# Nanobody design against ribonuclease P protein

Target, the ribonuclease P protein component from Alphaproteobacteria: MPGFVLQLRPRHDGEAGMRVGFTVTKKIGNAVVRNRMKRRLRALARDLLPAHGLPGADHVLIGRSGGIERDYQALTAELVKALGRARRACQDA

Starting nanobody (VHH): QLQLVESGGGLVQAGGSMRLSCAASRNSAGLVTGWHRQAPGKQRELVAKIWSDGPTYADSVKGRFTISRDNTKNTVYLQMNSLKVEDTAVYYCAATSITTLARYWGQGTQVTVSS

Predicted structure:
């Protein structure tokens, strides 16, 4: 995904709770750019994880330079698609 | 190339217990793992599955079967108690990767419950 990397880290503790973390490295840009990217990733997670997140997993969103100016609806669609694949795996087993 | 190896099947008297094992050939943390069974003349059906948030069971086995995971051994177990003749089937381990959606099946192990 050009805007971010999604890492799913299952806890295997029997708990359905979801957690989220964010990583935006100095390689992305200066502090203004990094803070903007963090705000966009936090908004994305807040909007999407309640309905689309993977139960029992920690979700790590890693910012990429291609995401700094990427359309928010595109980021939304990409995260929904990635989470949807993971949720289908859980349902179809 | 992930491989799933089932073990533990065989012959058991009704009312007895048996434990099946499904060992993955490599790290299984990202797998949703389940047991399916196919009795003679019937369609394959899900028996139990386990993910990070815990197990799910078919109604026909609730209270009798327990699925569990040992991540240190990359192995998923199916403990089958209070076995009935109608539990007789070939039991298959299946796993699906949450990242690639690749699906893997074991070879199957026969469970026969005699009256």
């Amino acid at each position: 995904m050009p805007g971010f990397v999604l890492q799913l880290r299952p806890r295997h503790d029997g708990e359905a709770g979801m957690r989220v973390g964010f990583t935006v490295t100095k390689k992305i840009g200066n502090a203004v750019v990094r803070n903007r990217m963090k705000r966009r990733l936090r908004a994305l997670a807040r909007d999407l994880l309640p309905a689309h997140g993977l139960p029992g997993a920690d979700h790590v969103l890693i910012g990429r330079s291609g995401g700094i100016e990427r359309d928010y609806q595109a980021l939304t669609a990409e995260l929904v698609k990635a989470l949807g694949r993971a949720r289908r795996a859980c349902q179809d087993a | 190339q992930l491989q799933l190896v089932e073990s533990g099947g065989g012959l058991v008297q009704a009312g007895g217990s048996m434990r099946l094992s499904c060992a993955a050939s490599r790290n299984s943390a990202g797998l949703v793992t389940g047991w399916h069974r196919q009795a003679p003349g019937k369609q394959r059906e899900l028996v139990a599955k386990i993910w990070s948030d815990g197990p799910t069971y078919a109604d026909s086995v609730k209270g009798r079967f327990t699925i569990s995971r040992d991540n240190t051994k990359n192995t998923v177990y199916l403990q089958m108690n209070s076995l009935k003749v109608e539990d007789t089937a070939v039991y298959y381990c299946a796993a699906t990767s949450i990242t690639t959606l690749a699906r893997y099946w074991g070879q199957g192990t026969q469970v026969t419950v005699s009256s």

The target site comprises a strand (Leu6 to Pro10), loops around His12 and Pro55, and a helix leading to the terminal Ala93. Numbering is sequential along each chain, with no antibody scheme. All structures and binding effects are computed, not measured. Each trial modifies the parent sequence, the best design so far.

## Trial 1

With A29D and T96V, the design ranks higher. In CDR3, Val96 replaces a hydroxyl with a methyl and touches target Ala93 as well as Ala89, plausibly suiting these nonpolar neighbours. In CDR1, Asp29 keeps the backbone hydrogen bond to target His12. Both swaps carry forward, their separate effects unknown.

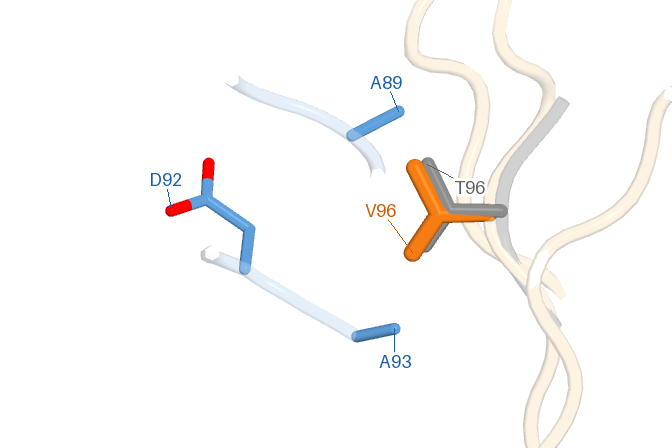
T96V beside target Ala89, Asp92 and Ala93, with the old side chain gray, the new orange and target residues blue. Only one of the repeated predictions is pictured each time, with dashes for its possible hydrogen bonds; the text follows the consensus of the predictions, so the two can differ.

## Trial 2

S28I, D29S and V96S are predicted to weaken binding sharply. Binder position 28 still lacks a steady partner, and both new serines keep the old contacts, but binder Arg69 loses target His12. A hydroxyl at binder position 96 may suit target Ala89 and Ala93 poorly.

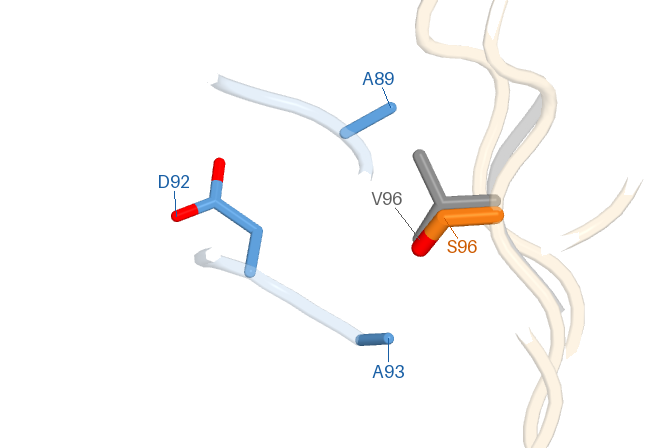
V96S beside target Ala89, Asp92 and Ala93.

## Trial 3

V32A with L101G comes out ahead in the prediction. Binder Ala32 keeps target Cys90 but releases Ala93, while binder Gly101 gives up leucine's packing against target Arg85, Arg88 and Ala89. Lost contacts do not explain a gain, though less bulk may ease the fit against the helix. Both swaps join the parent sequence.

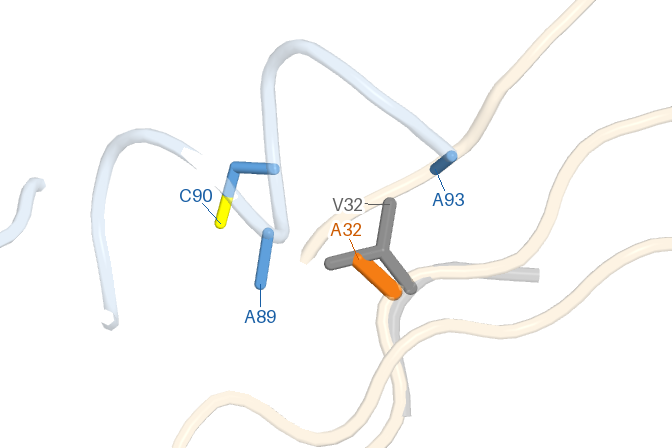
V32A beside target Ala89, Cys90 and Ala93.

## Trial 4

The D53S and G54I variant ranks lower. In CDR2, Ser53 trades target Ala16 and Pro55 for His12, and the bulkier binder Ile54 lies against target Gly14 to Ala16. Binder Asp29, Trp51 and Ser52 lose contacts with target His12, suggesting a costly rearrangement.

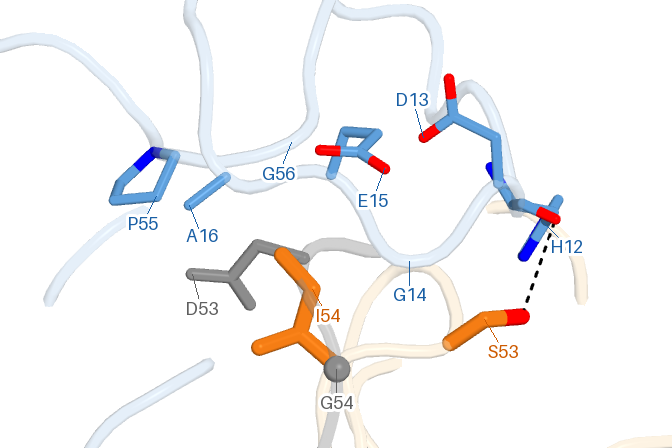
D53S and G54I near target His12 to Ala16 and Pro55, with the old binder overlaid on the new pose.

## Trial 5

G34R and V96I are predicted to be very harmful together. Where glycine only grazes the target, binder Arg34 hydrogen-bonds to the backbone of target Ala89 and Asp92. However, binder Ile96 loses target Asp92, and binder His36 and Lys49 lose target Ala93. The added bulk may crowd the helix end.

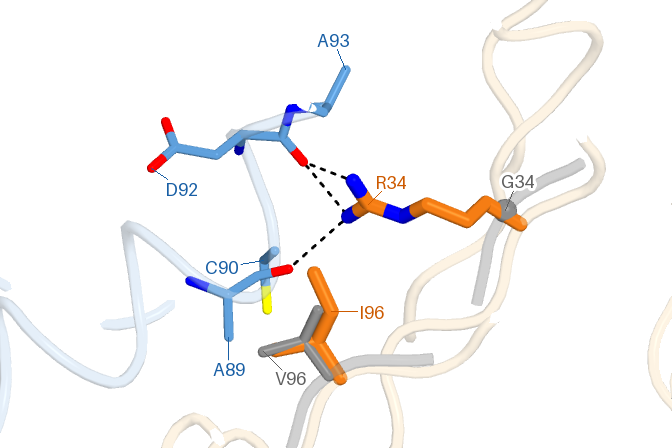
G34R and V96I beside target Ala89, Asp92 and Ala93.

## Trial 6

W51L with S52N falls far behind in the prediction, and the binder cannot be placed reliably. In the parent sequence, Trp51 rests against target Pro10, His12, Leu54 and Cys90, while binder Ser52 hydrogen-bonds to nearby target backbone. Leucine may cover too little surface, or asparagine may need too much room.

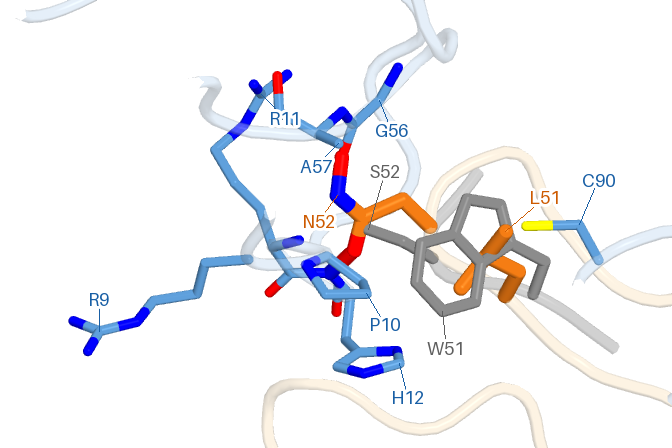
W51L and S52N near target Pro10, His12, Gly56 and Cys90.

## Trial 7

D53S, I98V and T99H are predicted to strengthen binding. Binder His99 keeps the backbone hydrogen bond to target Arg85 and adds packing against target Leu8 and a hydrogen bond to its backbone, perhaps bridging helix and strand. Binder Val98 retains target Leu8, Ala86 and Ala89, while binder Ser53 only brushes target Pro55. Binder Asp29 now bonds to target His12 through its side chain and meets target Arg9. All three swaps carry forward, with none individually credited.

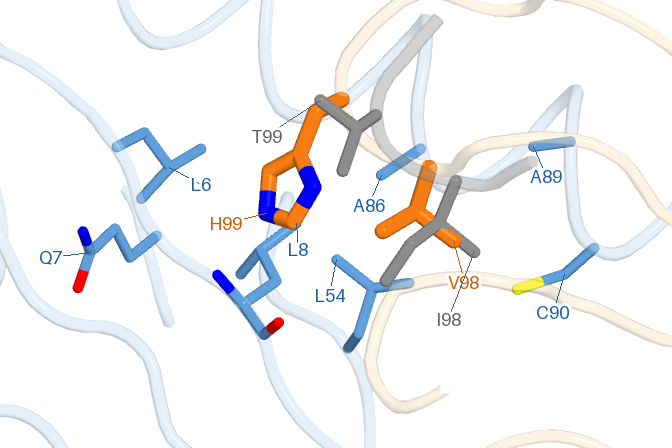
I98V and T99H near target Leu8, Ala86 and Ala89.

## Trial 8

With G30D, V96I and H99Y, the design ranks far lower. Binder Asp30 finds no steady partner, and binder Ile96 adds target Ala93. Binder Tyr99 keeps target Leu8 but loses the bond to Arg85. That loss may contribute, as may binder Asp29 leaving target Arg9 and reverting to a backbone bond with His12.

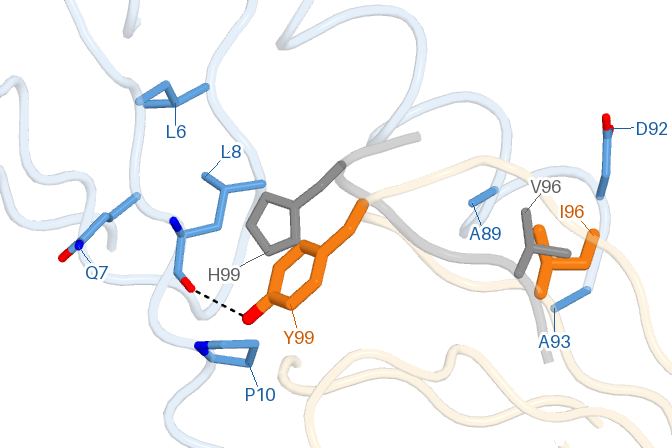
H99Y and V96I near target Leu8, Ala89 and Ala93.

## Trial 9

A large loss of binding is predicted for D29S, A32V and G101L. Binder Ser29 drops target Arg9 and Pro10, holding His12 only through its own backbone. The restored binder Val32 and Leu101 touch more of the helix, yet binder His36 loses its bond to target Ala93. More packing evidently need not mean a better fit.

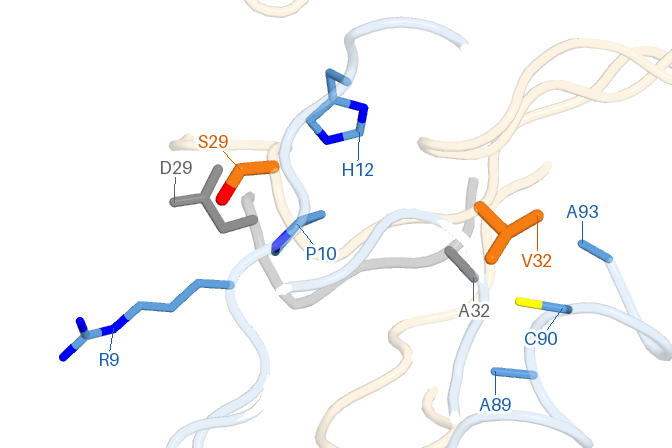
D29S and A32V near target Arg9, His12 and Cys90.

## Trial 10

S97M and T100E come out far behind in the prediction. Both CDR3 positions are marginal to the interface before and after, so their contacts explain little. The cost may be indirect: binder Asp29 loses target Arg9 and its side-chain bond to His12, and binder Lys49 loses target Cys90.

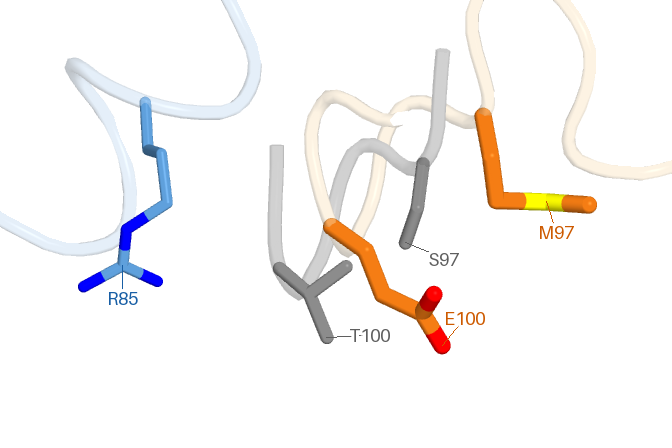
S97M and T100E with target Arg85.

## Trial 11

The W51I, S53V and G101Q variant ranks far lower. Binder Trp51 spans target Leu8 to Pro10, Leu54, Ala57 and Cys90, whereas isoleucine reaches only Cys90. Packing by binder Val53 on target Pro55 and binder Gln101 on target Arg85 apparently cannot replace the broad ring.

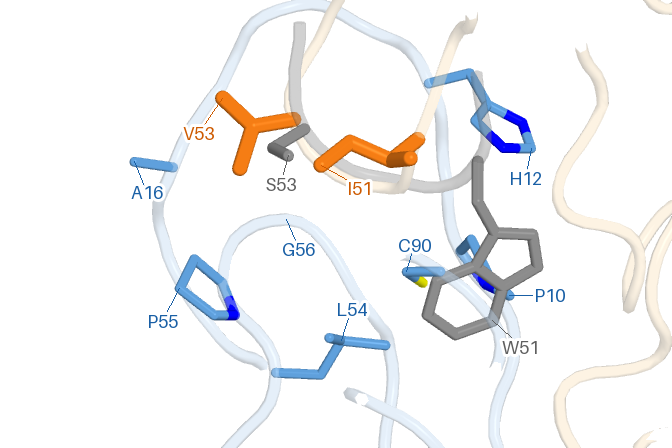
W51I and S53V near target Pro10, Pro55 and Cys90.

## Trial 12

L31Y, T33M and S97D are predicted to be harmless, without a gain, so the parent sequence stays. All three binder positions at most skim the target. Binder Asp29 and Lys49 lose the same contacts as in trial 10, so those losses alone cannot explain that drop.

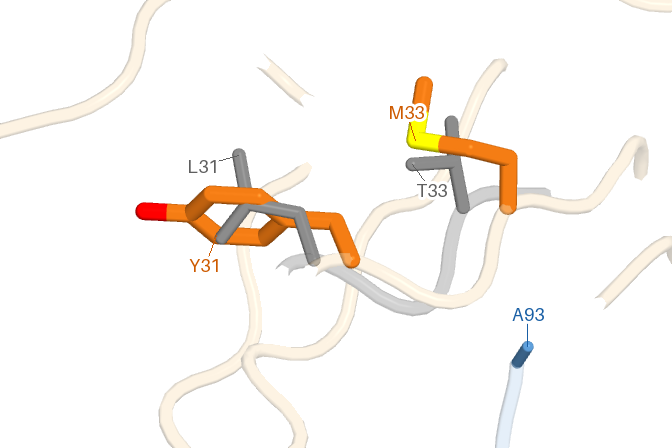
L31Y and T33M with target Ala93.

## Trial 13

K49M, W51A and S97N are predicted to weaken binding greatly, leaving no trustworthy arrangement of the complex. Methionine cannot reproduce binder Lys49's hydrogen bonds to the backbone of target Cys90 and Gln91, and alanine removes binder Trp51's ring. Either seems likelier to matter than the peripheral binder position 97.

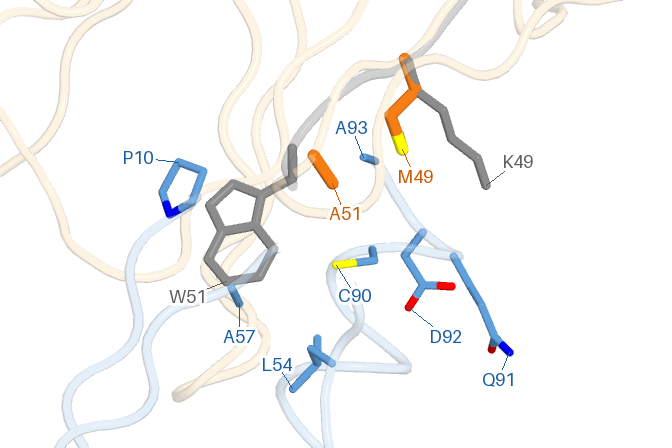
K49M and W51A overlaid on the earlier pose, near target Pro10, Leu54, Cys90 and Gln91.

## Trial 14

D29H with S52R ranks far lower, and the binding geometry becomes uncertain. Binder Ser52 sits against target Pro10, Gly56 and Ala57, where arginine may not fit. Replacing binder Asp29 also removes a negative charge beside target Arg9.

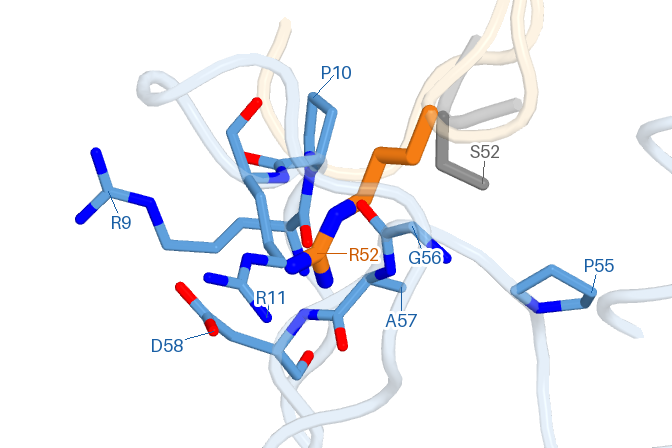
S52R overlaid on the earlier pose, near target Pro10, Gly56 and Ala57.

## Trial 15

W51F and H99Y come out behind in the prediction. Binder Phe51 keeps much of tryptophan's packing but misses target Arg9 and Ala57. Binder Tyr99 preserves histidine's contacts and adds target Gln7, while binder Asp29 loses its bond to target His12. The smaller ring at binder position 51 may be only a partial substitute.

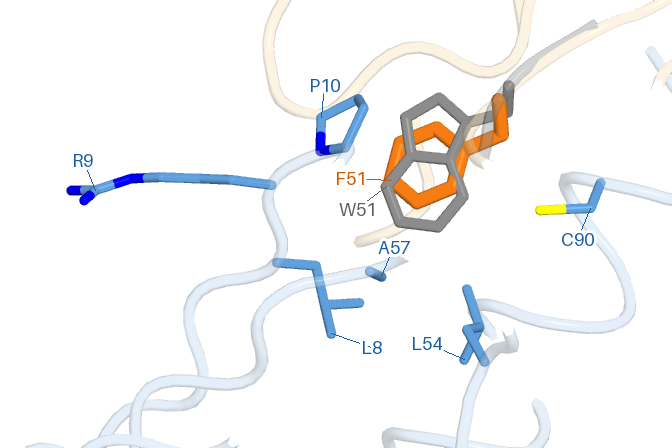
W51F among target Leu8 to Pro10, Leu54, Ala57 and Cys90.

## Trial 16

V96I, V98N and T100V are predicted to be very harmful, and no dependable pose emerges. Binder Val98 lies against target Leu8, Ala86 and Ala89, a nonpolar patch probably ill suited to asparagine. Binder Ile96 again accompanies a large drop, though it is never tested alone.

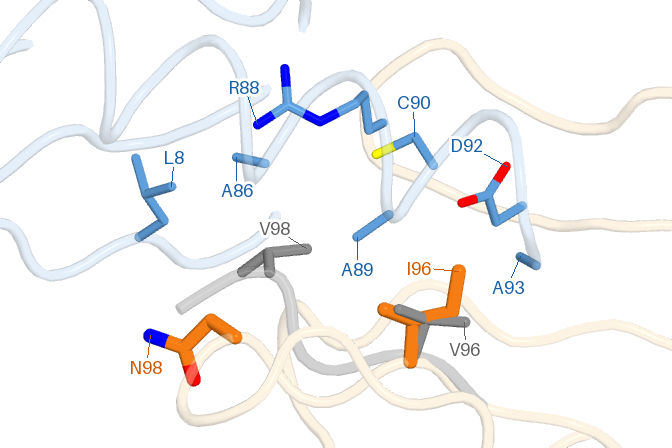
V96I and V98N overlaid on the earlier pose, near target Leu8, Ala86 and Ala89.

## Trial 17

G34A with V96A ranks about level with the parent sequence, which is retained. Binder Ala34 gains packing against target Ala93, while binder Ala96 keeps target Ala89 and releases Asp92. Small nonpolar residues seem tolerated here, although the swaps could offset each other.

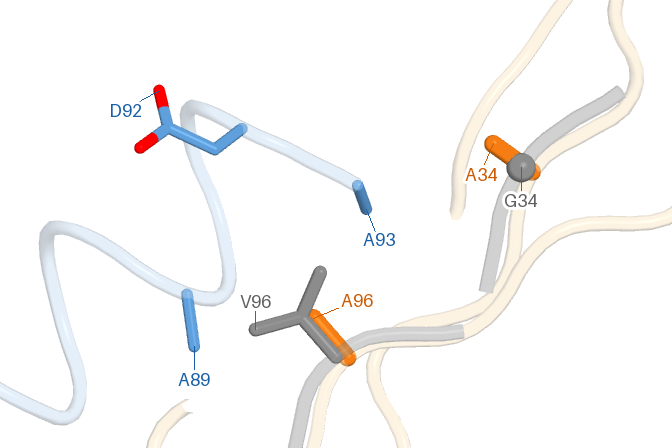
G34A and V96A beside target Ala89, Asp92 and Ala93.

## Final design

The best design comes from trial 7 and ranks far higher than the start. It carries A29D, V32A, D53S, T96V, I98V, T99H and L101G.

Final sequence: QLQLVESGGGLVQAGGSMRLSCAASRNSDGLATGWHRQAPGKQRELVAKIWSSGPTYADSVKGRFTISRDNTKNTVYLQMNSLKVEDTAVYYCAAVSVHTGARYWGQGTQVTVSS

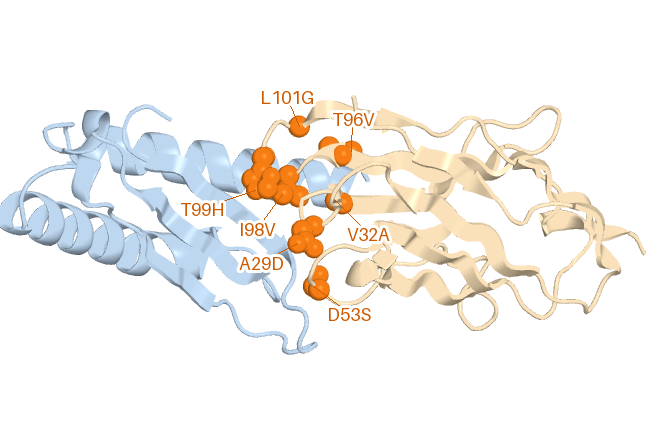
The final complex, with the target pale blue, the binder pale orange and side chains that differ from the start as orange spheres.

## What the target wants

Because every trial combines swaps, preferences at single positions are inferences. The predictions favor a broad aromatic ring at binder position 51, where tryptophan spans the target's strand, Leu54 and Cys90, with a small serine next door at 52. Against the helix, they favor compact nonpolar binder residues (Ala32, Val96 and Val98) and glycine at 101.

The favored polar contacts are binder Asp29 beside target Arg9 and His12, and binder His36, Lys49 and His99 hydrogen-bonding to target backbone. The predictions disfavor designs that shrink binder Trp51, add substantial bulk at binder positions 34, 52 or 101, put isoleucine or serine at 96, or make 98 polar.